Shaping a minibinder against a MarR-type protein

The starting design was a helical minibinder of 71 residues, lying with its first and third helices against an HTH marR-type domain-containing protein from Marinobacterium.

Target sequence: MKPRLREHTVTTWARLVRTETTLIDRVQKALKAAKLPPLGWYDVLLELKRAPGGELRQYEIGAQTLLTKYNLSRLVDRLQREGLVERHACAEDGRGNLVRITAAGVELLQRMWPVYGAVLEQQFESRLSADEILALDNILQKLD

Starting binder: GEAALERRLEEIARRLDEVEEAGDREKLRAFVERAWEIVDSSHPDSPAAKDLKLEFSWVLDKLDRHDEANR

Predicted starting complex, target first:
Amino acid sequence: MKPRLREHTVTTWARLVRTETTLIDRVQKALKAAKLPPLGWYDVLLELKRAPGGELRQYEIGAQTLLTKYNLSRLVDRLQREGLVERHACAEDGRGNLVRITAAGVELLQRMWPVYGAVLEQQFESRLSADEILALDNILQKLD
Amino acid sequence: GEAALERRLEEIARRLDEVEEAGDREKLRAFVERAWEIVDSSHPDSPAAKDLKLEFSWVLDKLDRHDEANR
Repeated sequence: MKPRLREHTVTTWARLVRTETTLIDRVQKALKAAKLPPLGWYDVLLELKRAPGGELRQYEIGAQTLLTKYNLSRLVDRLQREGLVERHACAEDGRGNLVRITAAGVELLQRMWPVYGAVLEQQFESRLSADEILALDNILQKLD
Repeated sequence: GEAALERRLEEIARRLDEVEEAGDREKLRAFVERAWEIVDSSHPDSPAAKDLKLEFSWVLDKLDRHDEANR
């Protein structure tokens, strides 16, 4: 193997990966401690809530998440069984079902946010200056 | 190795959904508790195993809330 990388490239990469994993784990632990569902539920429900009319075609869900198609399909099935989303057949163009967030789904988002947001405040925001957050955002945008 | 692990975890996840849909809360709790032990003994630290255990935890919490409401 022949790539020549600067010393800080490798150590910074490793820290980025570890830091993301650690922060997500802290959120998941806080949600579990509050007896709330896993973070993936929040991500899907929020994506739906932000969509026009609170709905998306099932294949459009997850454009903003890291879930695999298999795990996403299982998750949508679970959300429907819990009454947090509804599916409706879309006959207009045959491209699959529409998925819409329910009032119970919106209520769950409202219950989860105080727990999730508290972790973000305590473990991320409070540890960085406003300038550092902006700089980090700019740096991460270069990696898109 | 990792492909076999993923297939095994997907089978457990599929079975969880089946048992939950059957509606028998005692069988569901027993399944989840056993499945948790199997996942912990086999591959406790894989990302897929951690995600599945979060699902297990939520199912047990829901079952506990139901039991508390019926007391």

Nothing here was measured: the structures and the effects on binding were all computed.

On the binder's first helix, D17, E20 and E21 formed salt bridges within a target patch made of R74, R78 and R81. On the third helix, W58 nestled against the target's L36, P37, P38 and W41, while L54 rested on Q28 and P38. Nearby, binder residues E55, D61 and K62 paired with the target's R74, K35 and E82, respectively. Each variant was built from the best design so far, the current lead, and compared with it. All mutations were in the binder.

Under W58Y and R65Y, predicted binding was roughly preserved. Y58 met the same target residues as the tryptophan, suggesting that another aromatic ring could cover this surface. Position 65 gave up a faint contact with the target's K35, and binder D61 lost its salt bridge there. The starting design remained the lead.

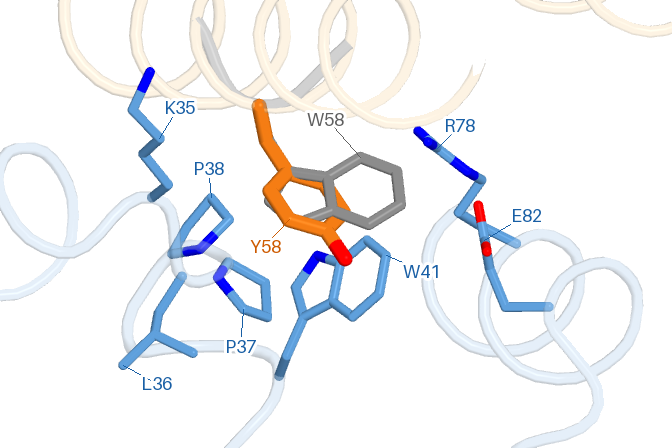
W58Y beside the target's L36, P37, P38 and W41, with the old side chain gray, the new one orange and target residues blue. The close-ups each come from a single predicted structure, whose polar contacts are dashed; a bond that most other predictions lack is treated as absent in the text.

The variant with A48N and S57E was predicted to bind more tightly than the current lead. Position 48 had no lasting contact before or after. E57 lay against the target's K32 as the serine had, now placing a negative charge beside that lysine, and binder E55 gained a salt bridge to R78. Better charge matching may have helped, though neither mutation was tested alone. Both were carried forward.

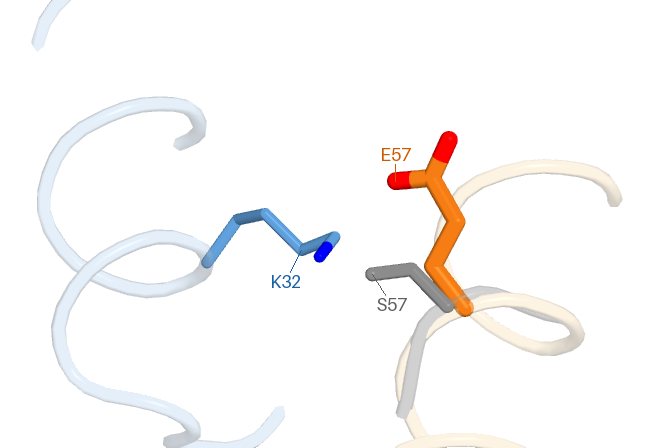
S57E next to the target's K32.

Adding L54F and E55D brought a large predicted loss of binding. L54 had fitted against the target's Q28 and P38, and E55 had bridged R74 and R78, but the variant could not be placed reliably. A bulkier ring or a shorter acid could have been responsible, and the pair was dropped.

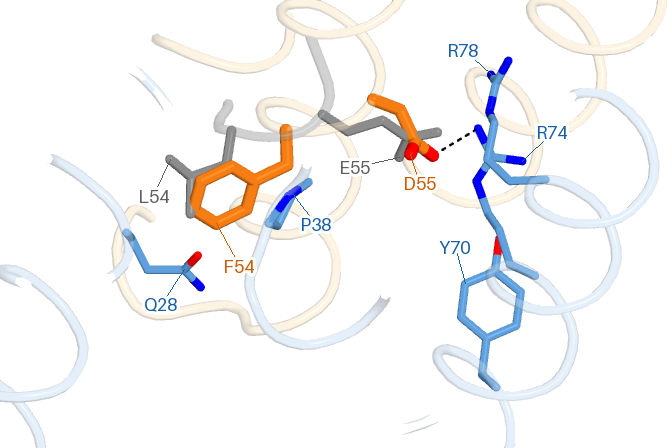
L54F and E55D with the target's Q28, P38, R74 and R78.

With E20Q, L54N and E55A, the binder was expected to bind far less strongly. No dependable binding arrangement emerged. Together these mutations removed acids facing the target's R74 and R78 and made the leucine beside P38 polar, so both charge pairing and hydrophobic contact may have suffered. The lead stood.

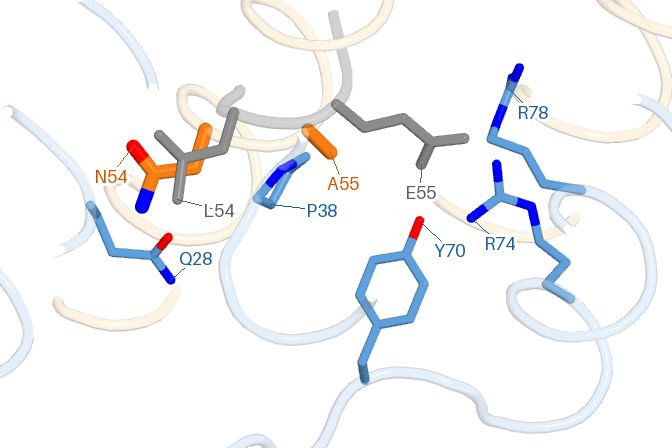
L54N and E55A, laid onto the earlier design's pose, near the target's Q28, P38, R74 and R78.

The K62R and R65T variant lost predicted affinity. R62 kept the lysine's salt bridge to the target's E82, but the short threonine did not replace the hydrogen bond that R65 made, in this lead, to the backbone of K35. Binder D17 also lost its pairing with R81. Either loss might have mattered, and neither mutation was kept.

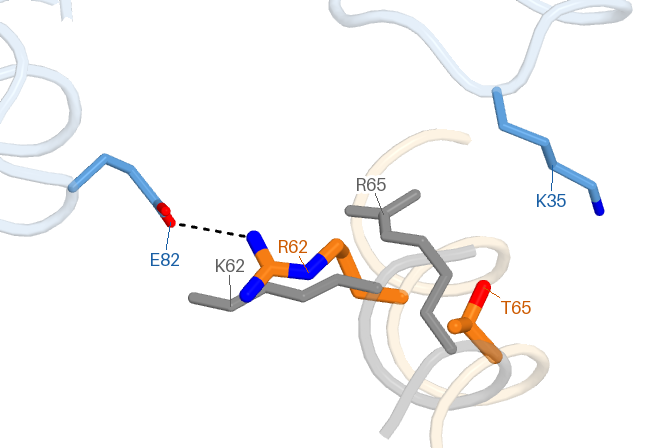
K62R and R65T with the target's E82 and K35.

Under E21R and D61E, modelled binding improved. Position 21 had no stable contact in the current lead and gained none. E61 still leaned on the target's K35 but lacked the aspartate's salt bridges to K32 and K35. Elsewhere, the target's R81 switched from binder D17 to E20, which also ceased to sit near the like-charged E82. That rearrangement may have helped, since the contacts at the mutated sites did not explain the gain. This became the lead.

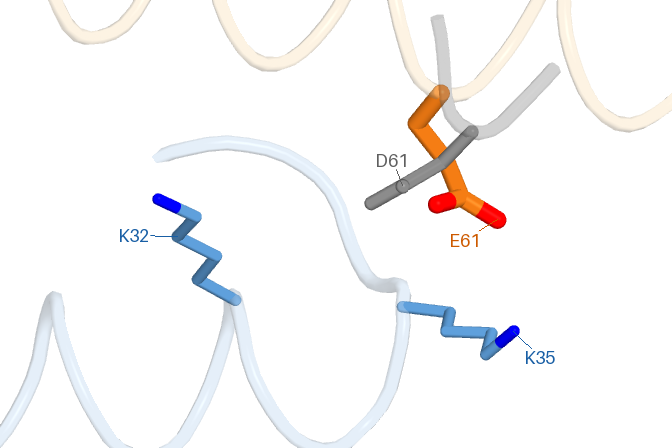
D61E beside the target's K32 and K35.

The complex carrying E20W, E61Y and K62R was computed to be far weaker. The binder sat differently: Y61 left the target's K35 for L39, G40, D43 and L67, hydrogen bonding to D43, and R62 paired with D25 instead of E82. W20 found no lasting partner, where the glutamate had bridged R78 and R81. The new contacts apparently could not make up for the old, and the variant was set aside.

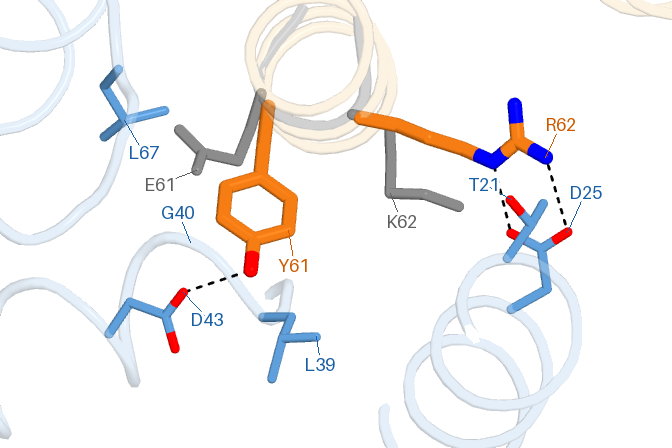
E61Y and K62R near the target's D25, L39, G40, D43 and L67, with the old binder laid onto the new pose.

Taking on V59A and E61D resulted in a predicted loss of binding. A59 gave up the valine's light touch on the target's R78. D61 regained salt bridges to K32 and K35, but binder E57 lost its own to K32, and binder K50 lost one to D25. The aspartate may merely have competed with E57 for the same lysine. The lead was unchanged.

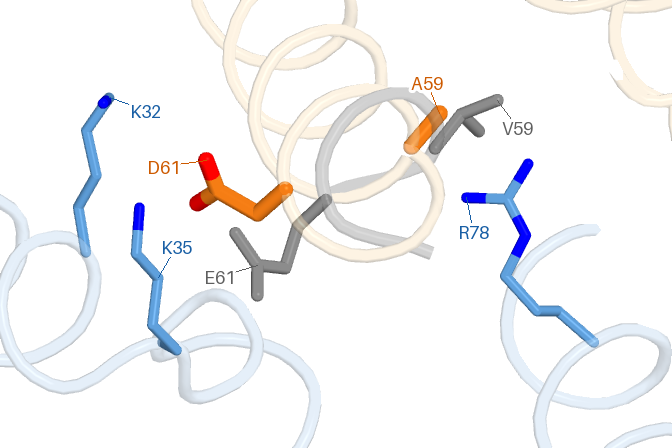
V59A and E61D with the target's R78, K32 and K35.

With E20D and V59A, the binder was expected to bind about as strongly as before. D20 still reached the target's R78 and R81, suggesting that charge mattered more than length here. A59 again lost touch with R78, as did the salt bridge from binder E55, while A13 gained a backbone hydrogen bond to R74. That V59A was tolerated pointed toward E61D as the previous variant's problem. The lead stayed as it was.

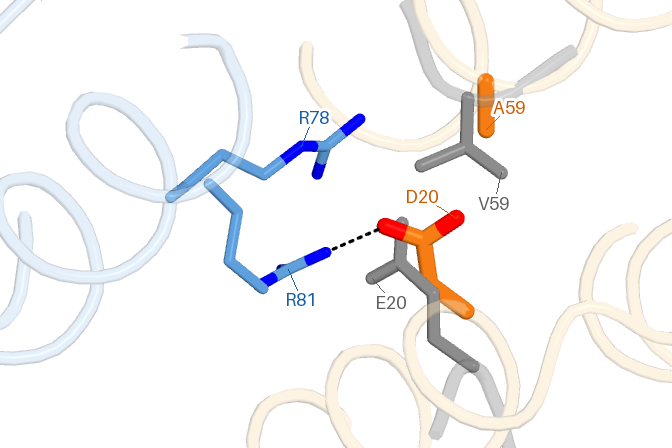
E20D and V59A near the target's R78 and R81.

The E20V and E61A variant lost a great deal of predicted affinity. Its position on the target was uncertain. Valine could not pair with the target's R78 and R81 as E20 had, and alanine offered little to lie along K35. Both were plausible costs, and both mutations were discarded.

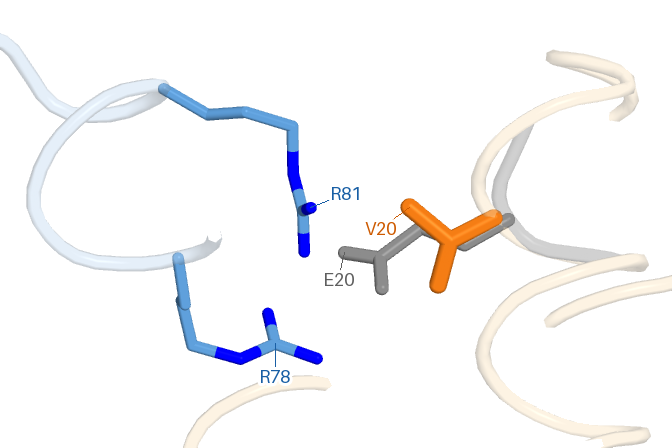
E20V, laid onto the earlier design's pose, beside the target's R78 and R81.

Under E10V, E20W and W58Y, computed binding was severely impaired. No reliable placement was found. Previously, E10 had touched the target's Y70, E20 had held R78 and R81, and W58 had covered the patch around P38. Since Y58 had been tolerated earlier, and every variant lacking an acid at position 20 had fared very poorly, E20W was the likeliest cause. The lead held.

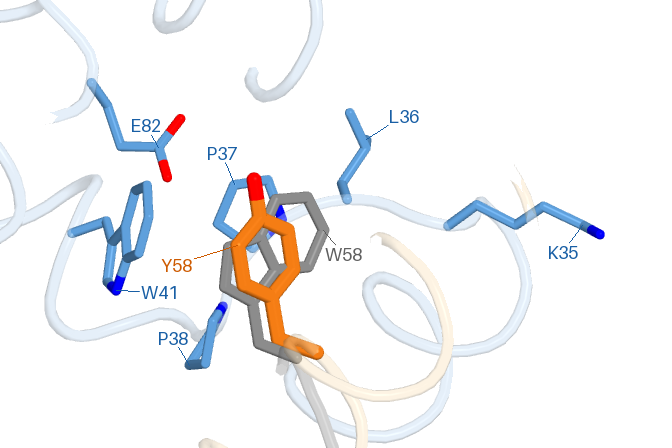
W58Y with the target's L36, P37, P38 and W41.

The variant with E10R and L54D was predicted to bind less tightly. R10 lay against the target's Y70 just as the glutamate had. D54 still touched P38 and now hydrogen bonded to Q28, but a charged group was probably a poor substitute for leucine against a proline ring. The pair was not retained.

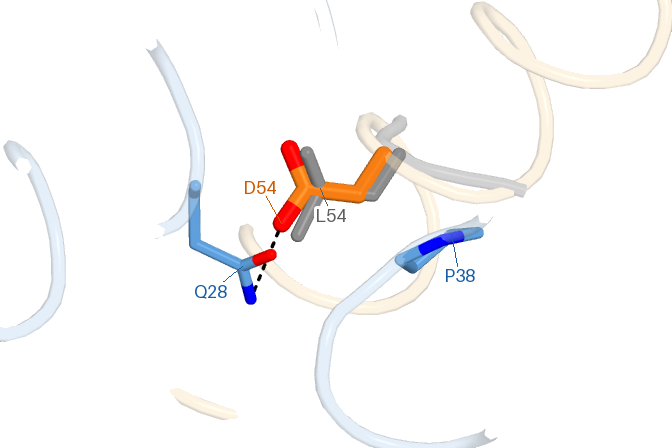
L54D beside the target's Q28 and P38.

Introducing A13G and K62F gave a steep drop in expected binding. Position 13 traded its side-chain contact with the target's R74 for a backbone hydrogen bond, and glycine tends to loosen helices. F62 only grazed E82, where the lysine had formed a salt bridge. Binder E61 gained a pairing with K35 while K50 lost its link to D25. Either mutation could have done the damage, and the lead remained.

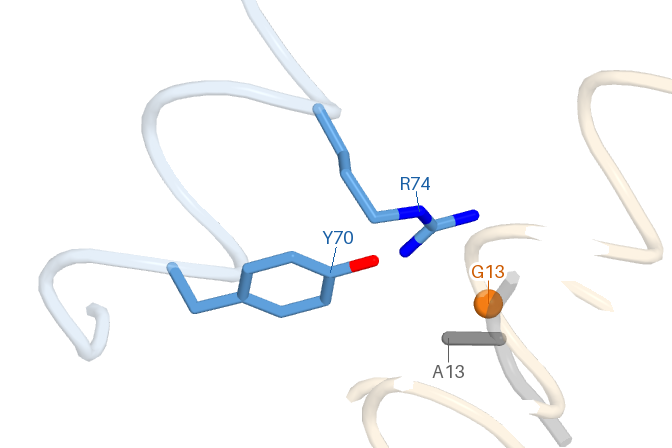
A13G near the target's Y70 and R74.

With L16N and E55M, the binder was predicted to hold the target far less strongly. The model gave no trustworthy arrangement. Methionine could not replace the salt bridges from E55 to the target's R74 and R78. L16 had only brushed those arginines, though making it polar might have disturbed the binder's own packing. Neither was kept.

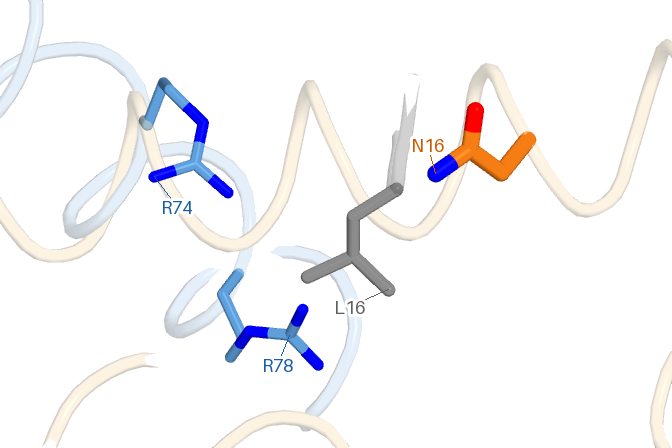
L16N, laid onto the earlier design's pose, with the target's R74 and R78.

The N48D and K50S variant lost much of its modelled affinity. D48 turned a faint contact with the target's N71 into a hydrogen bond, while S50 gave up the salt bridge to D25. Binder W58 came away from P38 and hydrogen bonded to E82, and D17 regained R81. The disturbed seating of the tryptophan may have outweighed the new polar contacts. The lead stood.

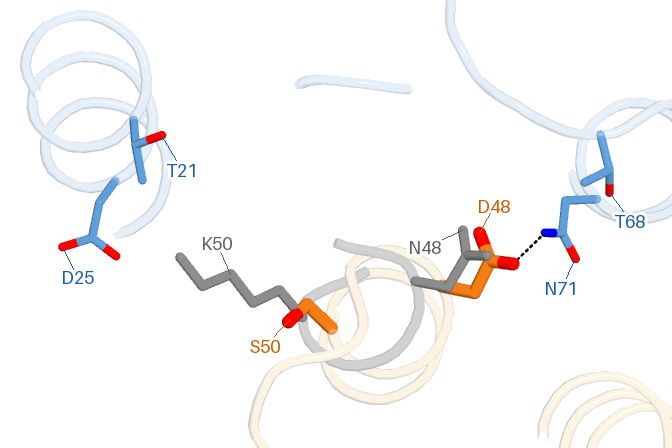
N48D and K50S with the target's N71 and D25.

Under E10R, V19L and D51E, predicted binding improved. R10 stayed against the target's Y70, and position 19 remained out of contact. The longer E51 settled onto L67, which the aspartate had scarcely reached, and binder D17 gained a salt bridge to R78. Those gains may have contributed, though no mutation was isolated. Binder K50 lost its pairing with D25, evidently a dispensable one, and the tolerance of R10 pointed to L54D as the earlier liability. All three were carried forward.

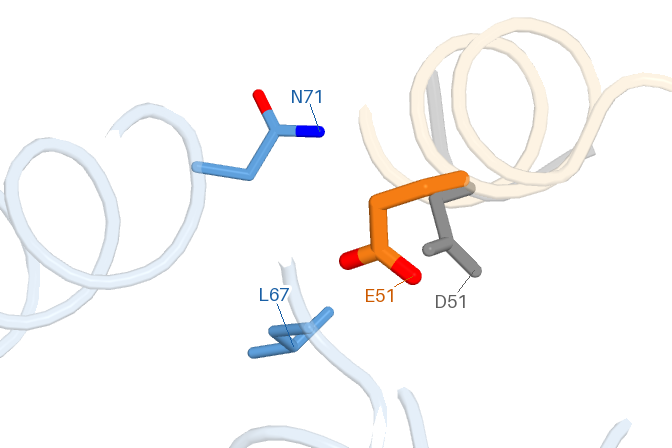
D51E beside the target's L67 and N71.

The variant with R14D and E55D was computed to bind about as tightly as the current lead. D14 rested on and hydrogen bonded to the target's Y70, which the arginine had only skimmed. D55 kept the salt bridges to R74 and R78, although binder D17 lost its link to R78. Aspartate thus seemed acceptable at position 55, casting suspicion on L54F in their earlier pairing. The lead did not change.

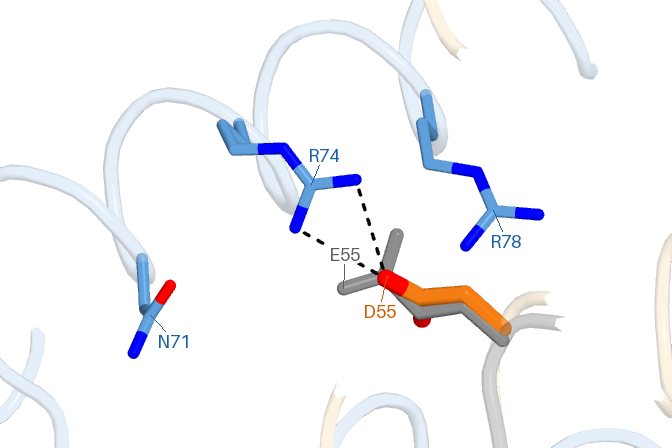
E55D with the target's N71, R74 and R78.

The best design overall carried E10R, V19L, E21R, A48N, D51E, S57E and D61E. It was predicted to bind far better than the start, with a confidently modelled interface.

Final binder: GEAALERRLREIARRLDELERAGDREKLRAFVERAWEIVDSSHPDSPNAKELKLEFEWVLEKLDRHDEANR

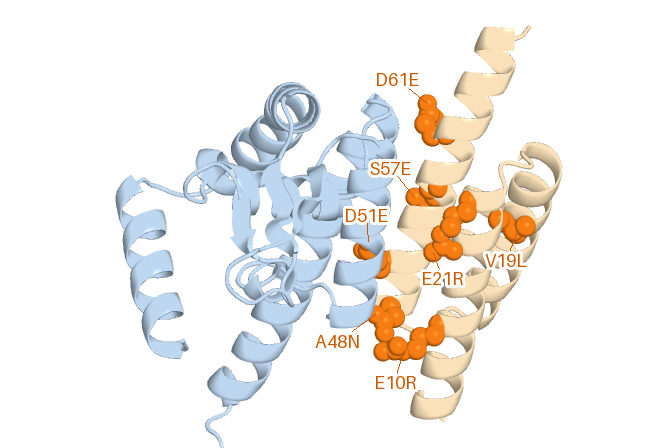
The final complex, with the target pale blue, the binder pale orange and side chains that differ from the start as orange spheres.

Taken together, the predictions favored acids facing the target's R74, R78 and R81: D17, and either glutamate or aspartate at binder positions 20 and 55. They favored an aromatic ring at 58 against the target's L36, P37, P38 and W41, with leucine at 54 beside it. Around the edges, the best design placed glutamates at 51, 57 and 61 along the target's L67, K32 and K35, lysine at 62 opposite E82, and alanine at 13 against R74. The changes to avoid, inferred from mutations made in combination, were neutralizing 20 or 55, putting a bulky or polar residue at 54, and pairing glycine at 13 with the loss of the positive charge at 62. New hydrogen bonds and salt bridges alone did not reliably improve predicted binding.